# Side-chain changes in a nanobody designed against a JmjC domain-containing protein

The target was a JmjC domain-containing protein from Sclerotinia nivalis.

Target sequence, possibly a single domain: MHYWMEREIYTFTRILLTHALPGSISGWHMNNMGYVTVVLIQGNPGDFKLWPTAETGHLDKERQKEIWLDFGRSGAGWCPPLDVKIMVYELQSGDIMLMMPGAIHTPMTPTPCLLFGMTRP

Starting nanobody, numbered sequentially along the chain: QVQLAESGGGLVQPGGSLRLSCSASGGTFEIIYMGWYRQAPGKQRELVASIILIDGDRTNYADSVKGRFTISRDNVEKRVYLEMNNLKPEDTAVYYCNAFDIMGGYWGQGTQVTVSS

Structure prediction before any mutation:
């Protein structure tokens, strides 16, 4: 079970505030195209988050397009094909991550934390 | 679908030792994370120890158990263990196993650990 709580601010920079329960997974999704997302994890010392990300850079451009179309049609039920590499990043409390536009990812929450996300043009 | 089963809980005197086991069965994807959590009466569930099972094992421990508890896995049997040494009354709780694969998160039903003189 997982859920997100988001809050939008009426500016050119979007601020995303999410809260996730321990043992939850967000499901595969993609942020807005054309924006780099800055992600900050806030929690107690020792708190961390896992960040599985679909890597397709090793595949040719035709295959990459197929995967993106398949994701767009499948949505939250998307299952990564076998030729997609899954990279799992570990984010500690206080870490900042830059996430490139179009990254397909599914955050996982071993410890209670708040996630602050800001979108930059 | 992944099912988790914990075992190894029980009653032990202060300074004693226990070994908890969590076995994972079912599911179509490899488990990438397993964690031991505990919940004492009136308290929130807290992470005790965890192991990330990709690109070599990476372990993490709560400060209250560092040096006393060790998480490990059995490559032959698909199990994760929590070795608990020098147990204290403060370690009394229900211990839960948690696991992720890339499609979901899963919990066991818990095993009681009681440290009492």
């Amino acid at each position: 079970m997982h859920y997100w709580m988001e809050r939008e601010i009426y500016t050119f920079t979007r601020i995303l505030l999410t809260h996730a329960l321990p043992g939850s997974i967000s499901g595969w999704h993609m942020n807005n195209m054309g924006y780099v997302t800055v992600v900050l994890i806030q929690g107690n010392p020792g708190d961390f988050k896992l960040w599985p990300t679909a890597e397709t850079g090793h595949l040719d451009k035709e295959r990459q397009k197929e995967i993106w179309l398949d994701f767009g049609r499948s949505g939250a039920g998307w299952c990564p094909p076998l030729d997609v590499k899954i990279m799992v990043y570990e984010l500690q409390s206080g870490d900042i991550m830059l996430m490139m536009p179009g990254a397909i990812h599914t955050p996982m929450t071993p410890t209670p934390c708040l996630l602050f996300g800001m979108t930059r043009p | 679908q992944v099912q988790l089963a914990e075992s190894g809980g029980g009653l032990v005197q202060p300074g004693g030792s226990l070994r908890l086991s969590c076995s994972a069965s079912g599911g179509t994807f490899e488990i990438i994370y397993m964690g031991w959590y505990r919940q004492a009466p009136g308290k929130q569930r807290e992470l005790v120890a965890s192991i990330i099972l990709i690109d070599g094992d990476r372990t993490n421990y709560a400060d209250s158990v560092k040096g006393r508890f060790t998480i490990s896995r059995d490559n032959v049997e698909k199990r994760v263990y929590l070795e608990m040494n020098n147990l204290k009354p403060e370690d009394t709780a229900v211990y839960y196993c948690n696991a992720f694969d890339i499609m979901g998160g899963y919990w066991g039903q818990g095993t009681q650990v009681t440290v009492s003189s």

All structures and binding outcomes described here were predicted by computation rather than measured.

(1) The first design combined Phe29Thr and Phe100Tyr. In the starting nanobody, Phe29 of CDR1 touched target Cys79, and Phe100 of CDR3 lay against target Gly23, Leu50, Met108, Thr109 and Pro110. Predicted binding was much weaker, and the starting sequence remained the incumbent. No reliable pose emerged to explain the loss.

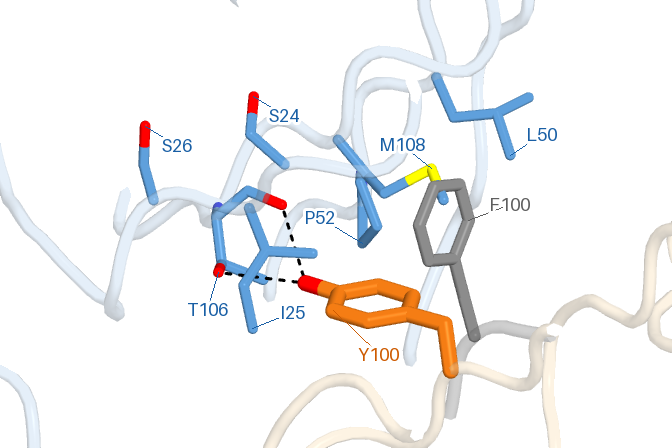
Phe100Tyr near target Ser24, Leu50 and Met108, with the old side chain gray, the new one orange and target residues blue. Here and below, any dashes link polar atoms that lie close in one sampled model; a bond that most other predictions lack is treated as absent in the text.

(2) Ile32Val shortened a CDR1 residue touching target Met108, while Phe100Ser removed the ring spanning target Gly23 to Pro110. The design ranked lower. Val32 kept Met108 and reached target Val88, and binder Asn60 met target Phe48, but Ser100 retained only Met108. A small polar residue probably could not cover this largely nonpolar patch.

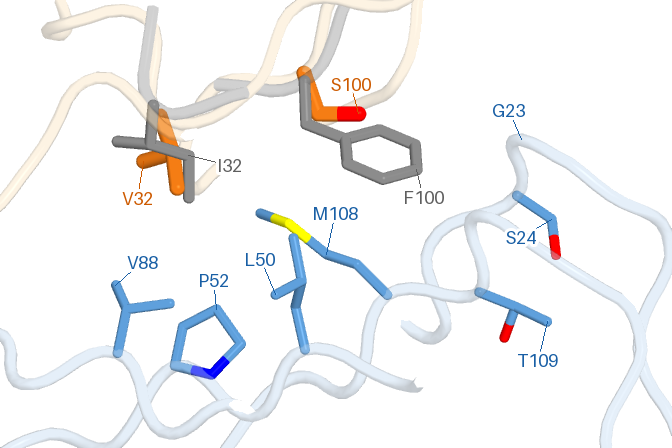
Phe100Ser and Ile32Val with target Gly23, Leu50, Val88 and Met108.

(3) Tyr33Phe removed the hydroxyl from a CDR1 ring resting on target Phe48, Leu50 and Pro110, and Asn98Leu replaced a CDR3 residue grazing target Gly23. The predicted effect was positive, and this design became the incumbent. Phe33 kept the same partners, and Leu98 settled against Gly23. Binder Met103 gained target Trp28, although binder Phe100 lost Leu50. Greater hydrophobicity may have suited this surface, but neither change was tested alone.

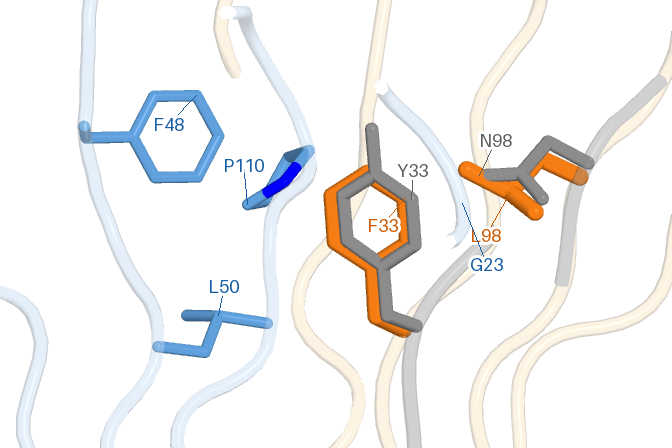
Tyr33Phe and Asn98Leu with target Gly23, Phe48, Leu50 and Pro110.

(4) Ile52Pro altered a CDR2 contact with target Leu50 and Glu90, and Phe100His altered the ring on target Gly23, Met108, Thr109 and Pro110. The pair was predicted to be very damaging. The binder could not be placed with confidence, so backbone strain from proline and a poor fit for polar histidine remained conjectures.

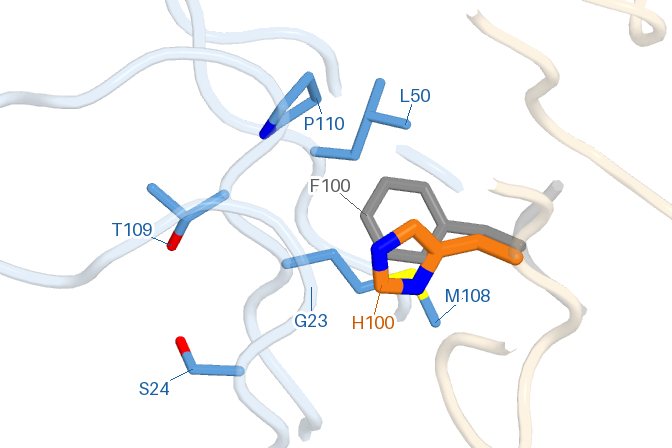
Phe100His with target Gly23, Met108 and Pro110.

(5) In CDR3, Asp101Met and Gly104Phe replaced residues that brushed target Ile25, with Asp101 also grazing target Met108. The design ranked far below the incumbent. Neither new side chain made closer contact. Binder Phe100 gained Ile25, but binder Phe29 left target Cys79, and target Trp28 lost both its hydrogen bond to the binder's Ile102 backbone and its packing with Met103. The loop may have shifted unfavorably.

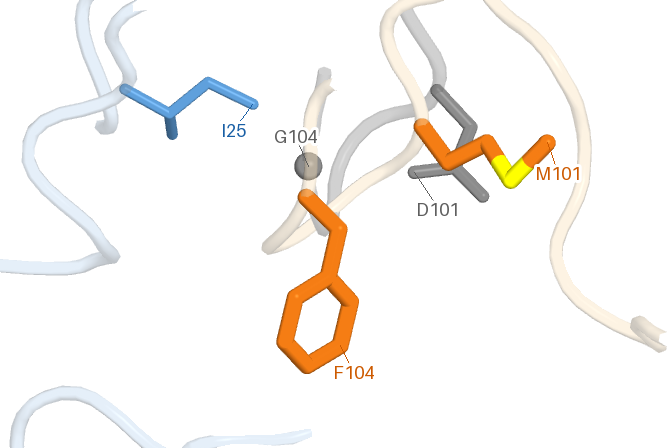
Asp101Met and Gly104Phe beside target Ile25.

(6) Asp55Asn changed a CDR2 residue with no consistent target contact, and Gly104Ser changed one that skimmed target Ile25. Together they were predicted to boost binding, and both were carried forward. Asn55 hydrogen-bonded to the backbone of target Ile86 and Val88 and leaned on Met87, while binder Phe100 regained target Leu50. Ser104 still only skimmed Ile25. An amide can donate hydrogen bonds to backbone carbonyls, as a carboxylate cannot, which plausibly helped, although serine may also have contributed.

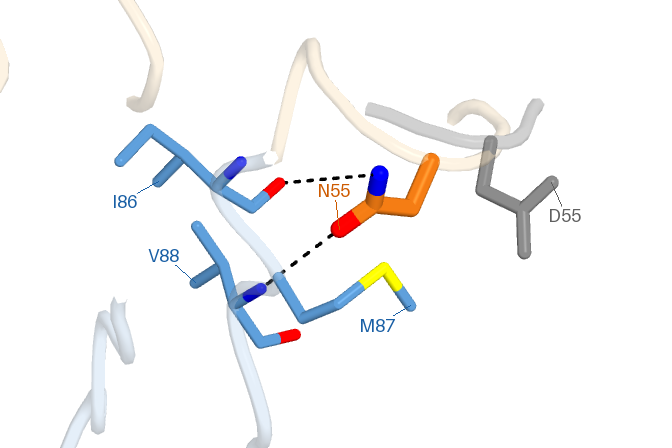
Asp55Asn beside target Ile86, Met87 and Val88.

(7) Ile32Trp enlarged the residue on target Met108, and Asn55Val replaced the amide bonded to target Ile86 and Val88. The predicted effect was strongly negative. No dependable pose was found. Tryptophan may have been too bulky, and the valine side chain could not supply hydrogen bonds.

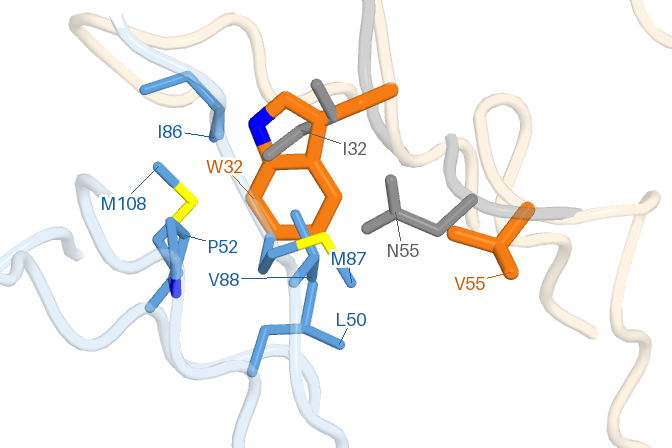
Ile32Trp and Asn55Val, laid onto the earlier pose, with target Ile86, Val88 and Met108.

(8) Asn55Lys replaced the same amide on the target's Ile86–Val88 strand, while Leu98Asn reverted the residue against target Gly23. Predicted binding was weaker. Lys55 found no stable partner, and Asn98 scarcely reached Gly23. Binder Phe100 exchanged target Leu50, Thr109 and Pro110 for Ser24. New packing by binder Arg58 on target Glu90 and binder Asn60 on target Phe48 apparently did not compensate.

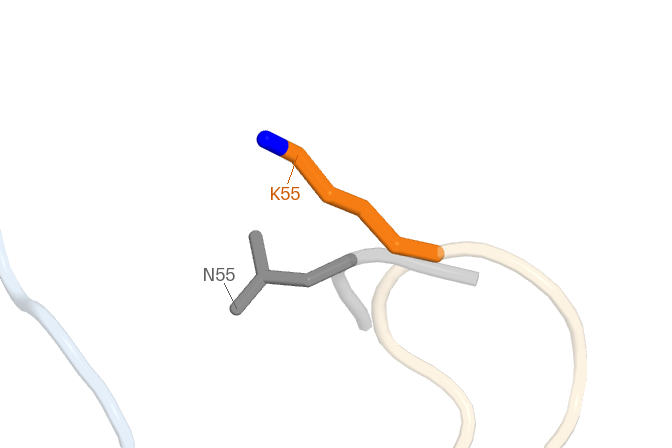
Asn55Lys, with the old binder laid onto the new pose and no target residue near enough to draw.

(9) Phe33Leu removed the ring on target Phe48, Leu50 and Pro110, and Arg58Leu removed a CDR2 side chain hydrogen-bonded to the backbone of target Val88. This design ranked much lower. Without a trustworthy pose, the loss could not be traced to particular contacts.

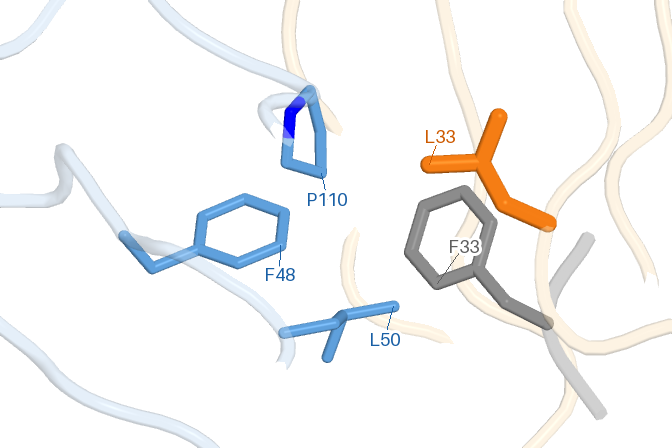
Phe33Leu with target Phe48, Leu50 and Pro110.

(10) Phe33Ala and Phe100Tyr changed both rings that shared target Leu50 and Pro110. They were predicted to diminish binding sharply. Ala33 merely brushed Leu50. Tyr100 hydrogen-bonded to the backbone of target Gly23 and Ser24 but lost Thr109 and Pro110, and the binder's framework Trp107 left target Pro22 and Gly23. The new bonds seemingly could not offset so much lost packing.

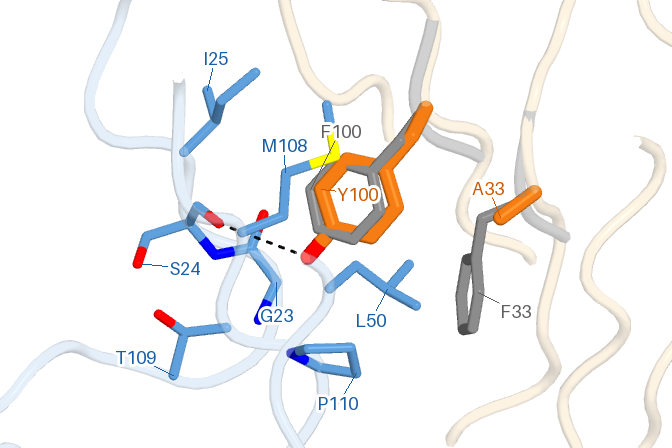
Phe100Tyr and Phe33Ala with target Gly23, Ser24, Leu50 and Pro110.

(11) Phe33Trp enlarged the ring on target Phe48, Leu50 and Pro110, while Asn55Ile replaced the amide on target Ile86–Val88. The predicted effect was negative. Trp33 kept the ring's partners, but Ile55 made no lasting contact and binder Ile52 lost Leu50. The missing hydrogen bonds offered one explanation, and crowding by tryptophan another.

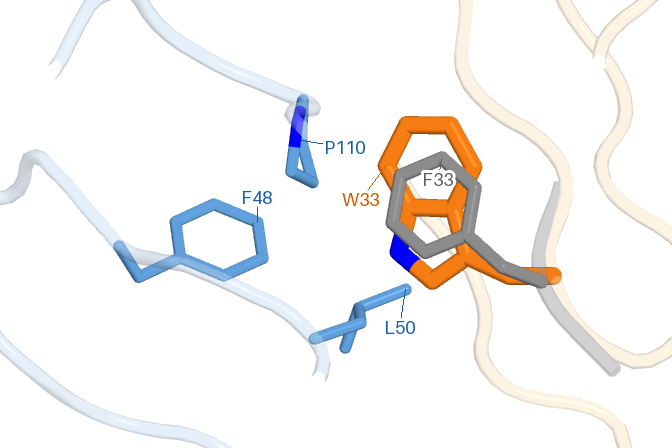
Phe33Trp with target Phe48, Leu50 and Pro110.

(12) Phe100Leu replaced the ring on the target's Met108 patch, and Met103Ala truncated a CDR3 residue touching target Trp28 and Cys79. Predicted binding was far weaker. The pose was too uncertain to interpret, although both changes reduced the nonpolar surface available for packing.

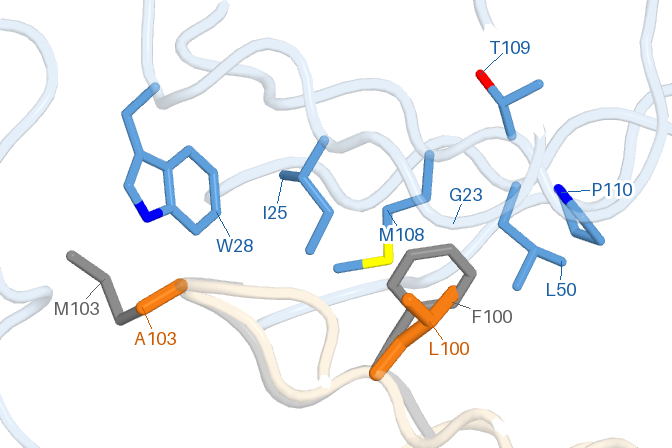
Phe100Leu and Met103Ala with target Trp28, Leu50 and Met108.

(13) Phe29Trp enlarged the ring on target Cys79. Ile102Glu placed a charge at a CDR3 residue that touched target Pro80 and bonded through its backbone to target Trp28. The combination was predicted to be severely damaging. No convincing pose resulted, but a carboxylate may have been ill suited to these nonpolar neighbors.

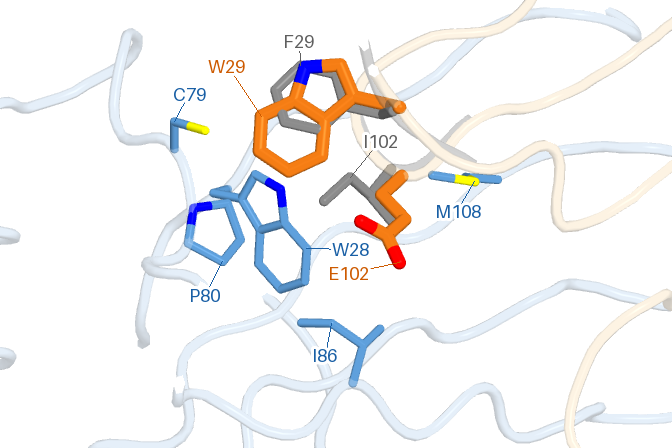
Ile102Glu and Phe29Trp, laid onto the earlier pose, with target Trp28, Cys79 and Pro80.

(14) Asn55Tyr and Met103Trp put aromatic rings where the binder met target Ile86–Val88 and target Trp28 and Cys79, respectively. The design ranked below the incumbent. Tyr55 packed against Val88 and bonded to its backbone, but lost Ile86 and Met87. Trp103 lay on target Gly77, Trp78 and Cys79, leaving Trp28 to binder Ile102, and binder Phe100 lost target Leu50. The added bulk appeared to redistribute contacts without improving the fit.

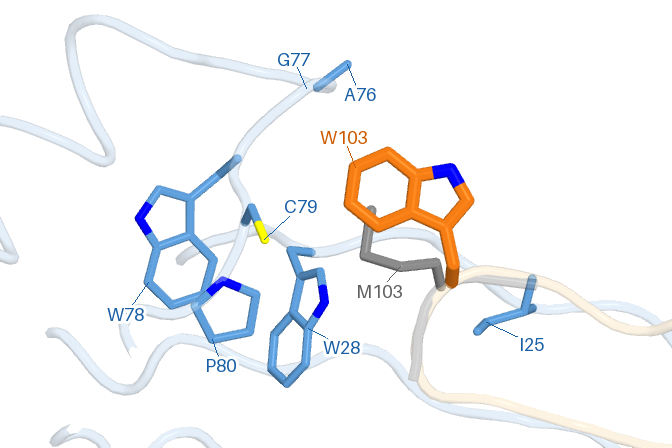
Met103Trp with target Trp28, Gly77, Trp78 and Cys79.

(15) Ser104Ile and Gly105Asn enlarged CDR3 residues that lightly touched target Ile25, with Gly105 also near target Gly23. They were predicted to diminish binding. Ile104 packed against Ile25, Asn105 bonded to the Gly23 backbone, and binder Phe33, Tyr37 and Leu47 gained contacts. However, binder Phe100 lost target Gly23 and Leu50, and binder Ile32 lost target Met108, suggesting that gains at the edge disturbed the center.

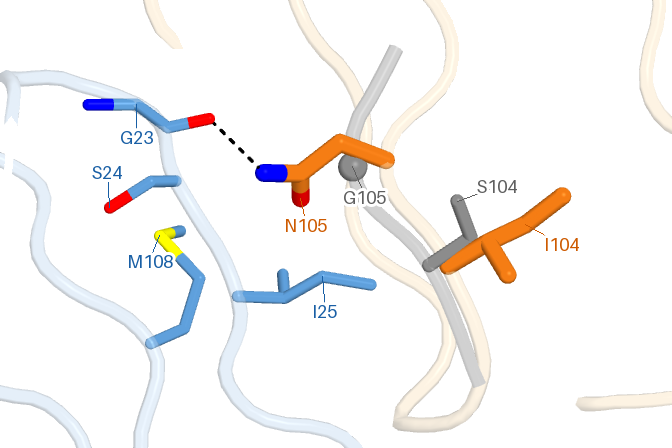
Gly105Asn and Ser104Ile with target Gly23, Ser24 and Ile25.

(16) Ile52Pro, at the contact with target Leu50 and Glu90, was paired with Phe100Leu on the target's Met108 patch. The design ranked far lower. Pro52 had no consistent partner, and Leu100 held only target Ile25 and Met108. Binder Ile54 left target Val88, and binder Trp107 left target Pro22 and Gly23, which suggested a broad loosening of the interface.

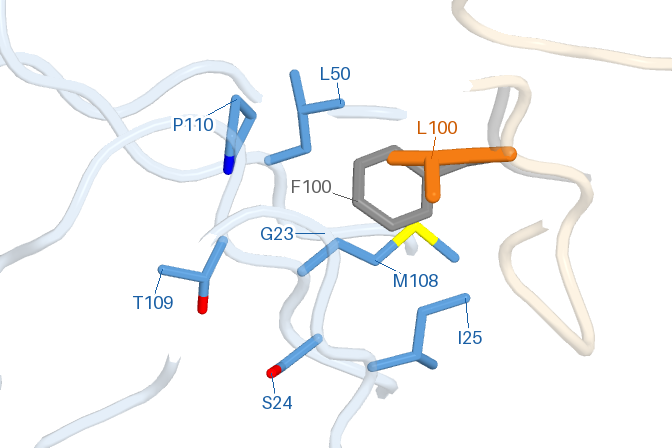
Phe100Leu with target Ile25, Leu50 and Met108.

(17) Asn55Arg replaced the amide on target Ile86–Val88, and Phe100Leu replaced the ring on target Gly23, Leu50 and Met108–Pro110. The predicted effect was large and negative. No pose was reliable enough to show why.

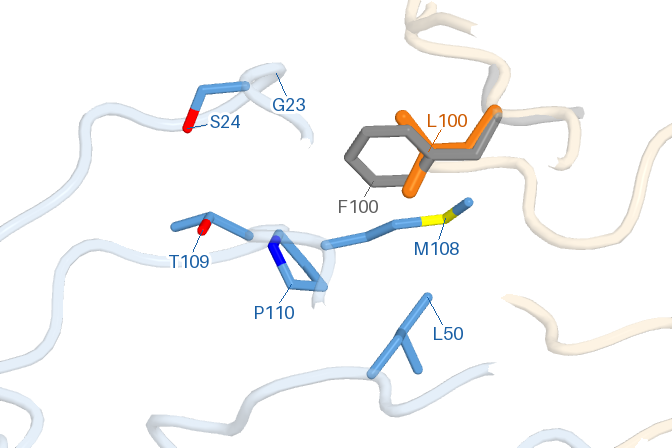
Phe100Leu, laid onto the earlier pose, with target Gly23, Leu50 and Met108.

The best design overall was the sixth, carrying Tyr33Phe, Asp55Asn, Asn98Leu and Gly104Ser. It ranked far higher than the start, and its interface was predicted with moderate confidence.

Final sequence: QVQLAESGGGLVQPGGSLRLSCSASGGTFEIIFMGWYRQAPGKQRELVASIILINGDRTNYADSVKGRFTISRDNVEKRVYLEMNNLKPEDTAVYYCLAFDIMSGYWGQGTQVTVSS

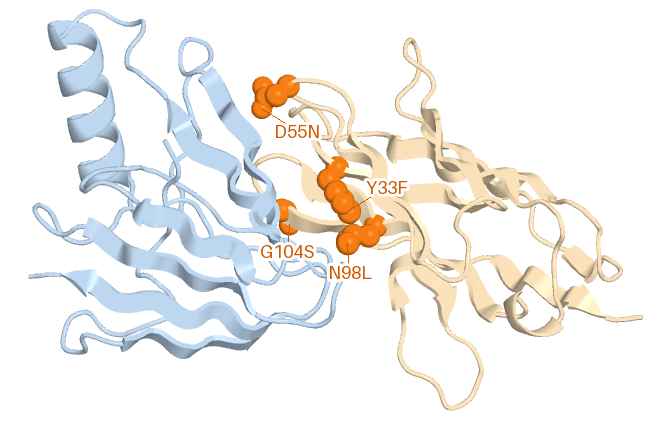
The final complex, with the target pale blue, the binder pale orange and side chains that differ from the start as orange spheres.

The predictions favored a nonpolar center, with binder Phe33 on target Phe48, Leu50 and Pro110, and binder Phe100 across target Gly23, Leu50 and Met108–Pro110. On the binder, Ile32, Ile52 and Leu98 supported this center, while Phe29, Ile102 and Met103 covered the target's Trp28, Cys79 and Pro80. Along the target's Ile86–Val88 strand, they favored hydrogen-bond donors, namely the short amide of binder Asn55 alongside Arg58, and at binder positions 104 and 105 they favored small residues. Because changes came in pairs, each preference remained an inference. With that caution, the predictions argued against replacing Phe100 or Asn55, removing the ring at 33, placing proline at 52 or charge at 102, and adding peripheral bulk at the expense of existing contacts.